The target is thioredoxin domain-containing protein 17 from Cicadellidae.

Target sequence: MVVKHTVEGYEEYLKLLKELEEKKAKVYILFTGSLNNQGVSWCPDCVQAEPAIEEVVNKLPDTVVFVKVLVGNREFWKDKECPFRKDKKVHLSSLPTIVKWNNPERLEGNDFANKEIIEMAFEEDL

Starting nanobody, numbered sequentially along the chain: QVQLVESGGGVVQPGRSLRLSCAASGSTSSILIMGWYRQAPGKQRELVASIYVKGGNTNYADSVKGRFTISRDNSKNTMYLQMNSLKPEDTAVYYCYAFTASKVSPWDTEFKDYWGQGTQVTVSS

Predicted structure:
Amino acid sequence: MVVKHTVEGYEEYLKLLKELEEKKAKVYILFTGSLNNQGVSWCPDCVQAEPAIEEVVNKLPDTVVFVKVLVGNREFWKDKECPFRKDKKVHLSSLPTIVKWNNPERLEGNDFANKEIIEMAFEEDL
Amino acid sequence: QVQLVESGGGVVQPGRSLRLSCAASGSTSSILIMGWYRQAPGKQRELVASIYVKGGNTNYADSVKGRFTISRDNSKNTMYLQMNSLKPEDTAVYYCYAFTASKVSPWDTEFKDYWGQGTQVTVSS
């Protein structure tokens, strides 16, 4: 069973990924909108993509660490100074985004409309 | 709780070999990655080599590639570091470590580091 973990915010994201990278863990990261006070994501595209993402992720082996990063509320994300947008390694432009850590491969935008494209992003571990 | 016990350190001449062992006991099923760190006097602890417990993928520091080999005996929960062509620069205390991932809830994992007591390796004329 895949190792699943959630962190919220840019500082917690940096702390966790620094540790996992030092350990040479195999990591995939989903960047997604944070939950509001009612436990619902403000990000409609993220909500729409989540069932297909989770279905594929649950097929991953326990040698993979899958990290869900809650980037913050909508106002924080939309700010041009958002650290996730300025980060030189991930430089996010949209949500949801999936990256394979230390690999140029990523999913964004229309990639999430097709479950087969999502599966191909993880194919080496499926 | 994981306990790690290193062995195999010692004093050797440059160019010689040593083999370190690390025996793991306790809650070993949660171990995701095992490896070796080393710390020379006045320096920060650095990763030497690591291995995935399942699958067996390995990683090495550039300074030891081609000279050191990490391996694991799954049946004994024991990890090894074969150190060939030793140099004075390899002198350090070598620490076995284990990185564990324990499921707390569907999207919450507890990650922990466990360290051995260290074993001294000295490479000198």

All structures and changes in binding described here are computed predictions, and none comes from a measurement.

The first mutant has aspartate in place of Trp107 in the binder's CDR3, and is predicted to be severely damaging relative to the starting design, our initial reference. The tryptophan lies against target Lys4, Glu54, Phe66 and Lys68, with hydrogen bonds to Glu54 and, through its backbone, to Thr6. The mutant cannot be placed reliably on the target, probably because aspartate gives up the broad ring and brings negative charge near Glu54.

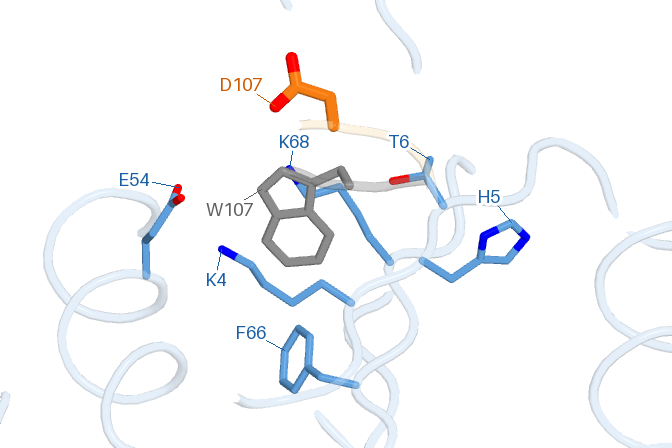
Aspartate (orange) in place of Trp107 (gray), overlaid on the reference pose, with target Lys4, Thr6, Glu54, Phe66 and Lys68 in blue. Here and below, any dashes link polar atoms that lie close in one sampled model; the description keeps to bonds found in a majority of the models.

Tryptophan in place of Asn57 in CDR2, together with arginine in place of Phe99 in CDR3, is computed to be highly unfavorable. Asn57 has no consistent partner, whereas Phe99 rests against Leu20 and Lys23 on a target helix. No dependable complex emerges. Arginine may be repelled by Lys23, but the effects of the two mutations cannot be separated.

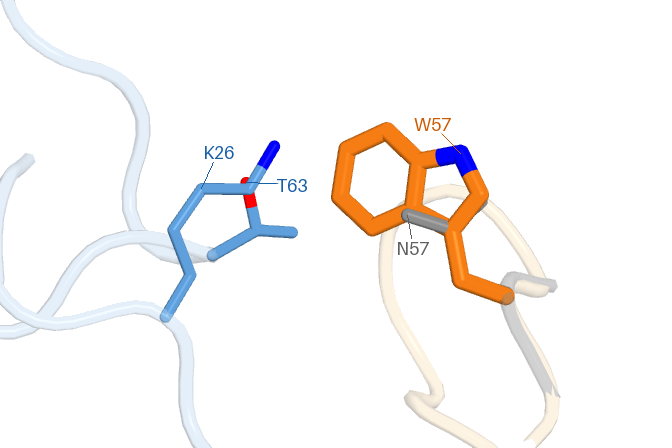
Tryptophan in place of Asn57, overlaid on the reference pose near target Lys26 and Thr63.

With proline in place of Asp113 in CDR3, the nanobody is expected to be a much weaker binder. The aspartate forms a salt bridge with target Lys23, although it also sits near the like charge of Glu19. The mutant's position is uncertain, but proline cannot form that bridge and may also distort the loop.

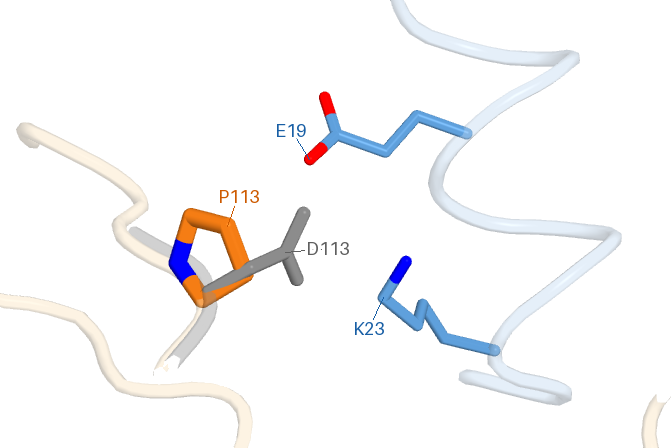
Proline in place of Asp113, overlaid on the reference pose beside target Glu19 and Lys23.

Glutamate in place of Asp108 in CDR3 is predicted to be strongly deleterious. The aspartate only grazes target Lys4 and His5, and glutamate keeps its charge while adding one methylene group. Even so, the mutant has no well-defined binding mode, a result these slight contacts do not explain.

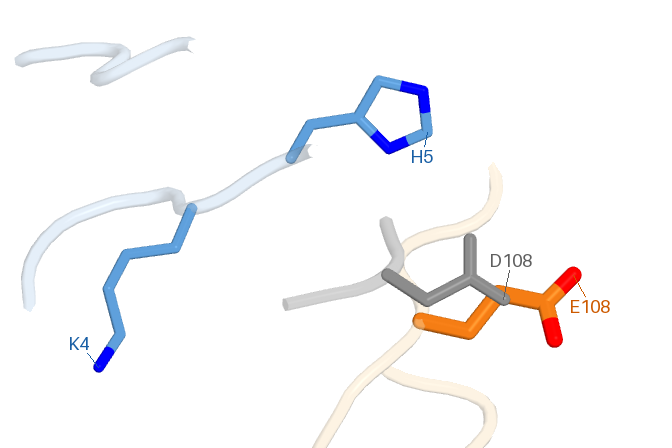
Glutamate in place of Asp108, overlaid on the reference pose beside target Lys4 and His5.

Arginine in place of Phe111 in CDR3 is computed to be very unfavorable. The phenylalanine covers target Val3, His5 and Leu16, a largely nonpolar patch where a strand meets a helix. The mutant finds no convincing fit, plausibly because a charged group is costly to bury there.

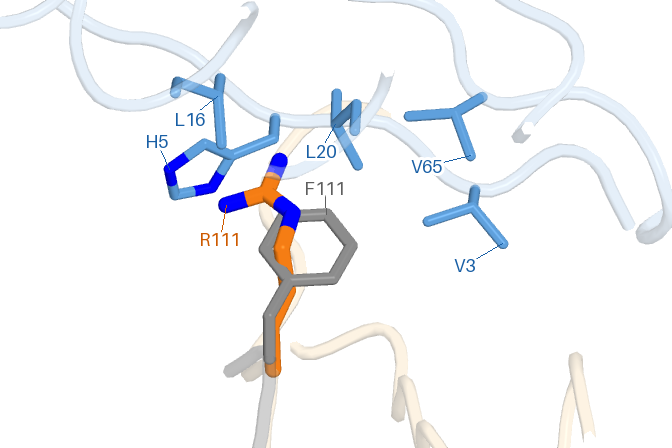
Arginine in place of Phe111, overlaid on the reference pose among target Val3, His5, Leu16, Leu20 and Val65.

Putting valine in place of Phe111 is also predicted to be highly damaging, and leaves the complex ill defined. Valine is nonpolar, but probably too short to span target Val3, His5 and Leu16 as the ring does. Taken with the arginine mutant, this suggests that size and shape matter here alongside hydrophobicity.

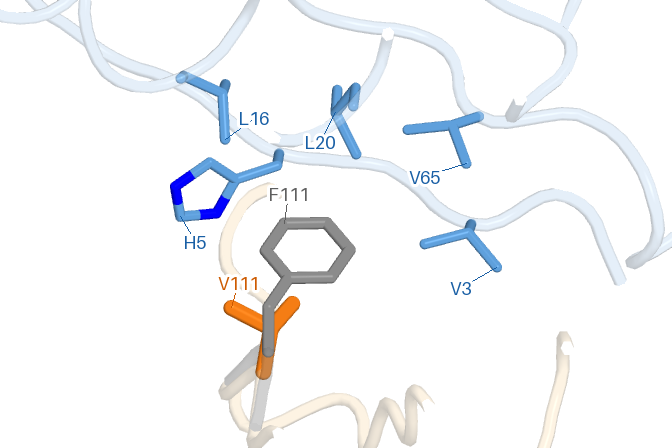
Valine in place of Phe111, overlaid on the reference pose among target Val3, His5, Leu16, Leu20 and Val65.

Histidine in place of Tyr52 in CDR2 is predicted to be beneficial, and this mutant becomes the reference. Tyrosine lies against Ala25 in a target loop and hydrogen bonds to the backbone of Lys24 and Lys26. Histidine keeps the Ala25 contact and the Lys24 bond but loses the bond to Lys26. The smaller ring may sit more comfortably against the loop, though the contacts alone do not account for the gain.

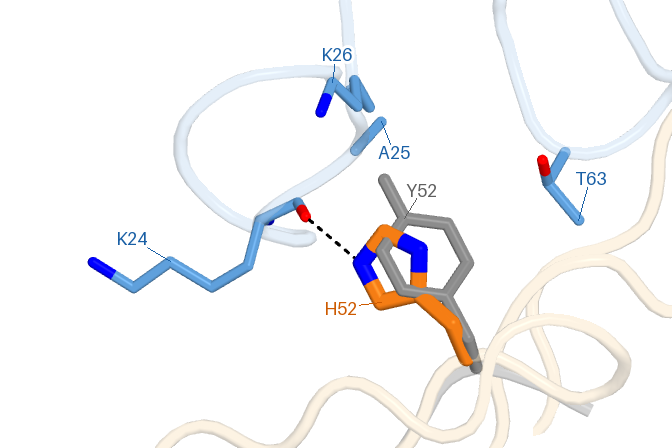
Histidine in place of Tyr52, with target Lys24, Ala25, Lys26 and Thr63.

Proline in place of Trp107 in CDR3 gives what is expected to be a far weaker binder. In the new reference, tryptophan touches target Lys4, His5, Phe66 and Lys68, and its backbone pairs with that of Thr6. Proline has neither the large ring nor a backbone amide hydrogen, which may be why no reliable arrangement is found.

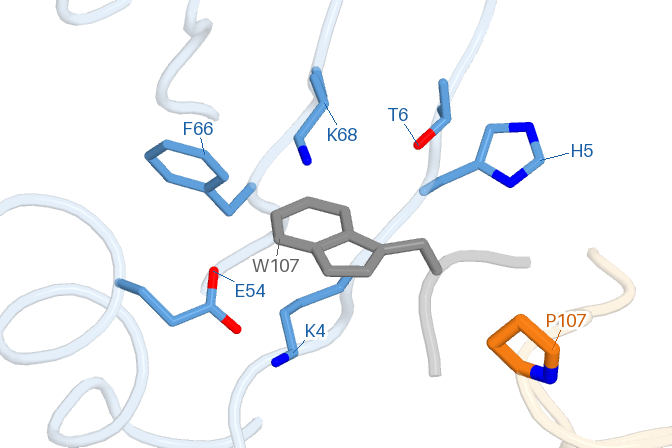
Proline in place of Trp107, overlaid on the reference pose with target Lys4, His5, Thr6, Phe66 and Lys68.

Tyrosine in place of Asn59 in CDR2 is computed to be favorable, and joins His52 in the reference. Both the old and the new side chain lie against target Lys24. With the partner unchanged, a reasonable inference is that an aromatic face covers the lysine's long hydrocarbon stem better than a small amide does.

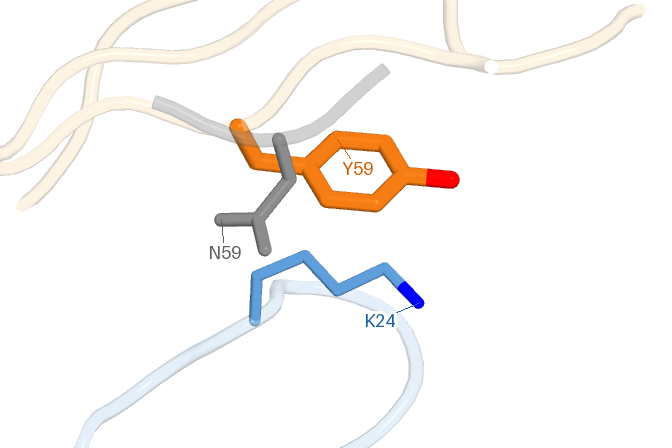
Tyrosine in place of Asn59, beside target Lys24.

A mutant combining glycine in place of Leu32 in CDR1 with threonine in place of Asp108 in CDR3 is predicted to be severely deleterious. Leu32 contacts target Thr63, while Asp108 just brushes Lys4 and His5. How the mutant would sit is unclear. Glycine removes a nonpolar contact and may loosen CDR1, but either mutation could be responsible.

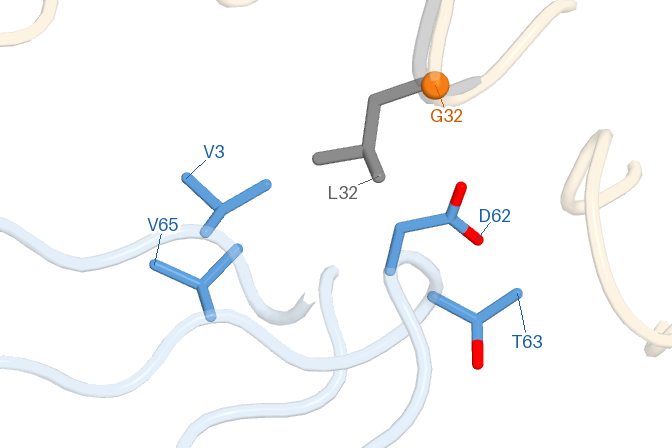
Glycine in place of Leu32, overlaid on the reference pose near target Val3, Asp62, Thr63 and Val65.

Glycine in place of Phe99 in CDR3 is computed to be strongly unfavorable, with no trustworthy placement on the target. Removing the side chain takes away the surface that meets target Leu20 and Lys23. This would probably leave a gap against the helix and make the loop more flexible.

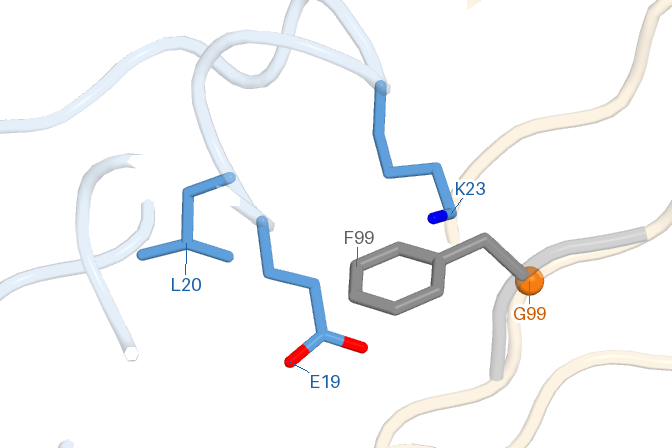
Glycine in place of Phe99, overlaid on the reference pose beside target Glu19, Leu20 and Lys23.

Glutamine in place of Trp107 is predicted to be very damaging, and the binding geometry again becomes uncertain. Glutamine could in principle keep the backbone hydrogen bonds to target Thr6, but cannot match the ring's coverage of Lys4, His5, Phe66 and Lys68. Aspartate, proline and glutamine all lack that broad aromatic surface, the simplest explanation for their shared outcome.

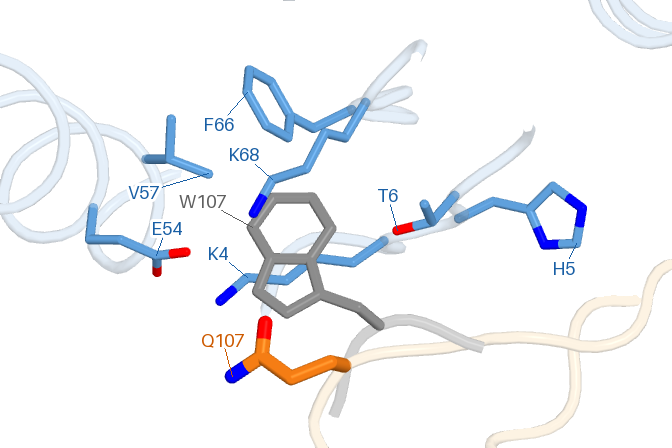
Glutamine in place of Trp107, with target Lys4, His5, Thr6, Glu54, Phe66 and Lys68.

Aspartate in place of Pro106 and leucine in place of Asp108, both in CDR3, are together predicted to be advantageous, and both enter the reference. Previously, Pro106 only skimmed target Lys4, and Asp108 did the same at Lys4 and His5. Now Asp106 forms a salt bridge with Lys4, despite the nearby negative charge of target Glu54, and the Leu108 backbone hydrogen bonds to the Lys4 backbone.

Elsewhere, binder Trp107 gains contact with target Val57, and binder Phe111 with target Val65. The loop seems to settle more closely along the target strand, with its negative charge better positioned, although neither mutation can be credited alone.

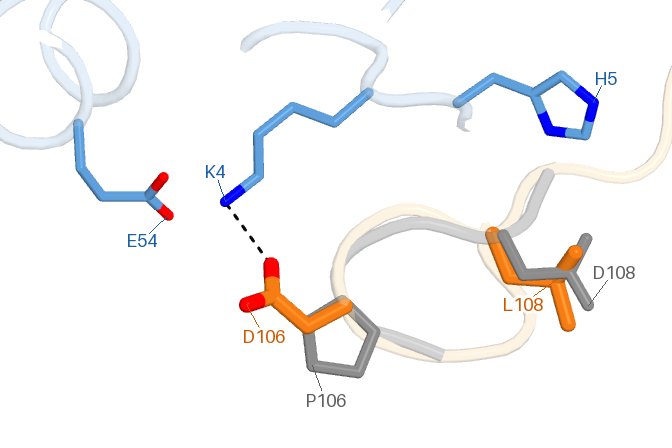
Aspartate in place of Pro106 and leucine in place of Asp108, with target Lys4, His5 and Glu54.

With asparagine in place of Asp113, the mutant is expected to be a much weaker binder, and its orientation is unresolved. Asparagine is similar in size but uncharged, so it would remove both the repulsion from target Glu19 and the salt bridge to Lys23. Since proline also fares badly here, the bridge appears to be worth more than the repulsion costs.

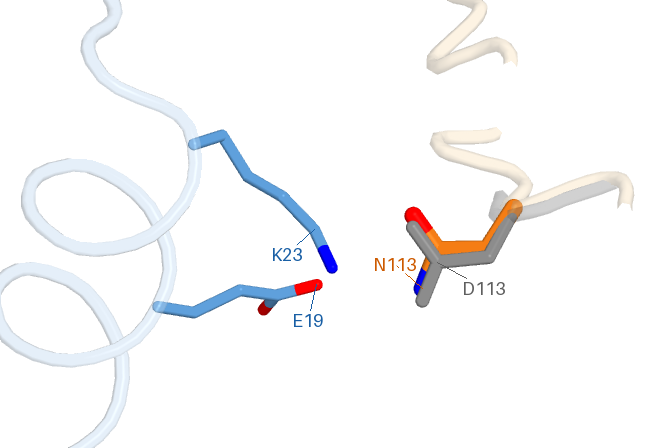
Asparagine in place of Asp113, overlaid on the reference pose beside target Glu19 and Lys23.

Pairing leucine in place of Phe99 with isoleucine in place of Phe111 is computed to be highly unfavorable. In the reference, Phe99 meets target Leu20 and Lys23, and Phe111 meets Val3, His5, Leu16 and Val65. Both replacements are hydrophobic, yet no credible complex results. At least one position probably needs the size or flatness of a ring, but this mutant cannot tell us which.

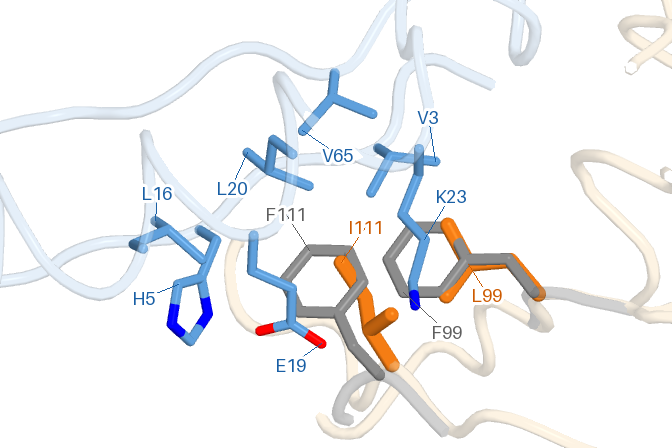
Leucine in place of Phe99 and isoleucine in place of Phe111, overlaid on the reference pose with target Val3, His5, Leu16, Leu20, Lys23 and Val65.

Tyrosine in place of Ile33 in CDR1 is predicted to be strongly deleterious. Isoleucine touches target Lys23 and Ala25, whereas tyrosine retains only Ala25. The backbone hydrogen bond between binder Leu108 and target Lys4 also disappears, suggesting that the bulkier side chain shifts the nanobody enough to disturb CDR3.

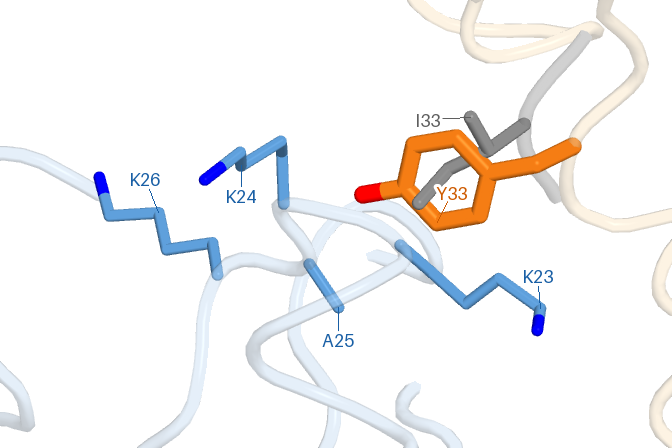
Tyrosine in place of Ile33, with target Lys23, Lys24, Ala25 and Lys26.

Introducing proline in place of Phe99 is predicted to be severely damaging, and yields no clear binding mode. Proline is unlikely to reach across target Leu20 and Lys23, and it constrains the backbone. Flexible glycine and rigid proline fare alike here, which points to the missing phenyl ring as a common cause.

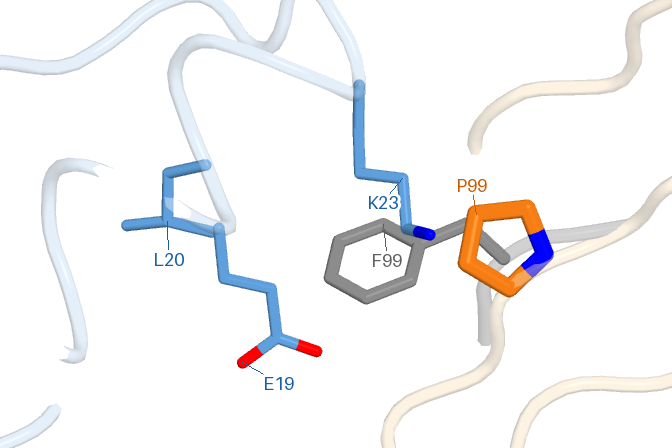
Proline in place of Phe99, overlaid on the reference pose beside target Glu19, Leu20 and Lys23.

Proline in place of Ser50 in CDR2 is computed to be very unfavorable, and the mutant cannot be positioned with any certainty. The serine's marginal contact with target Lys23 and Lys24 hardly explains so large an effect. Proline may instead disrupt the backbone that supports binder His52 and Tyr59.

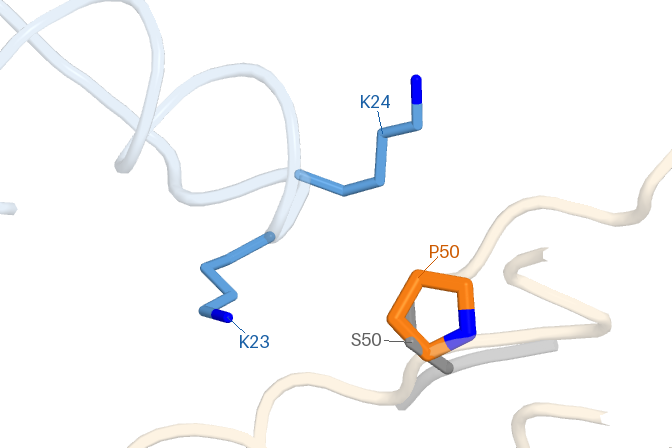
Proline in place of Ser50, overlaid on the reference pose near target Lys23 and Lys24.

The best design overall carries histidine in place of Tyr52, tyrosine in place of Asn59, aspartate in place of Pro106 and leucine in place of Asp108. It is expected to be a far stronger binder than the starting nanobody, and its interface is modelled with confidence.

Final sequence: QVQLVESGGGVVQPGRSLRLSCAASGSTSSILIMGWYRQAPGKQRELVASIHVKGGNTYYADSVKGRFTISRDNSKNTMYLQMNSLKPEDTAVYYCYAFTASKVSDWLTEFKDYWGQGTQVTVSS

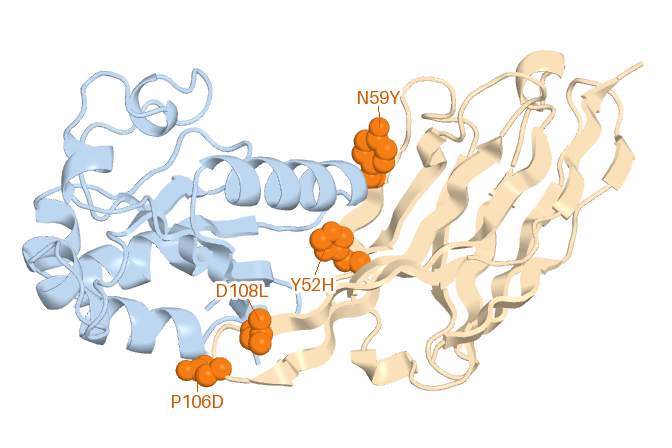
The whole final complex, with the target pale blue, the binder pale orange and the side chains that differ from the start as orange spheres.

The predictions favor a binder whose CDR3 presents three aromatic side chains: Trp107 against the target surface around Lys4, Val57, Phe66 and Lys68, Phe111 over Val3, His5, Leu16 and Val65, and Phe99 against Leu20 and Lys23. Binder residues 107 to 109 add hydrogen bonds along the target strand from Lys4 to Thr6. Negative charge is favored where it meets a target lysine, with Asp113 facing Lys23 and Asp106, introduced together with Leu108, facing Lys4. Around target Lys23 to Ala25, the preferred binder residues are a compact, nonpolar Ile33, a small hydrogen-bonding ring at His52 and an aromatic Tyr59.

The same predictions argue against replacing the three CDR3 aromatics with smaller or charged residues, neutralizing Asp113, putting a bulky ring at position 33, or introducing proline at positions 50, 99, 107 or 113. They also advise caution with seemingly mild mutations, since even glutamate in place of Asp108 is computed to be very costly.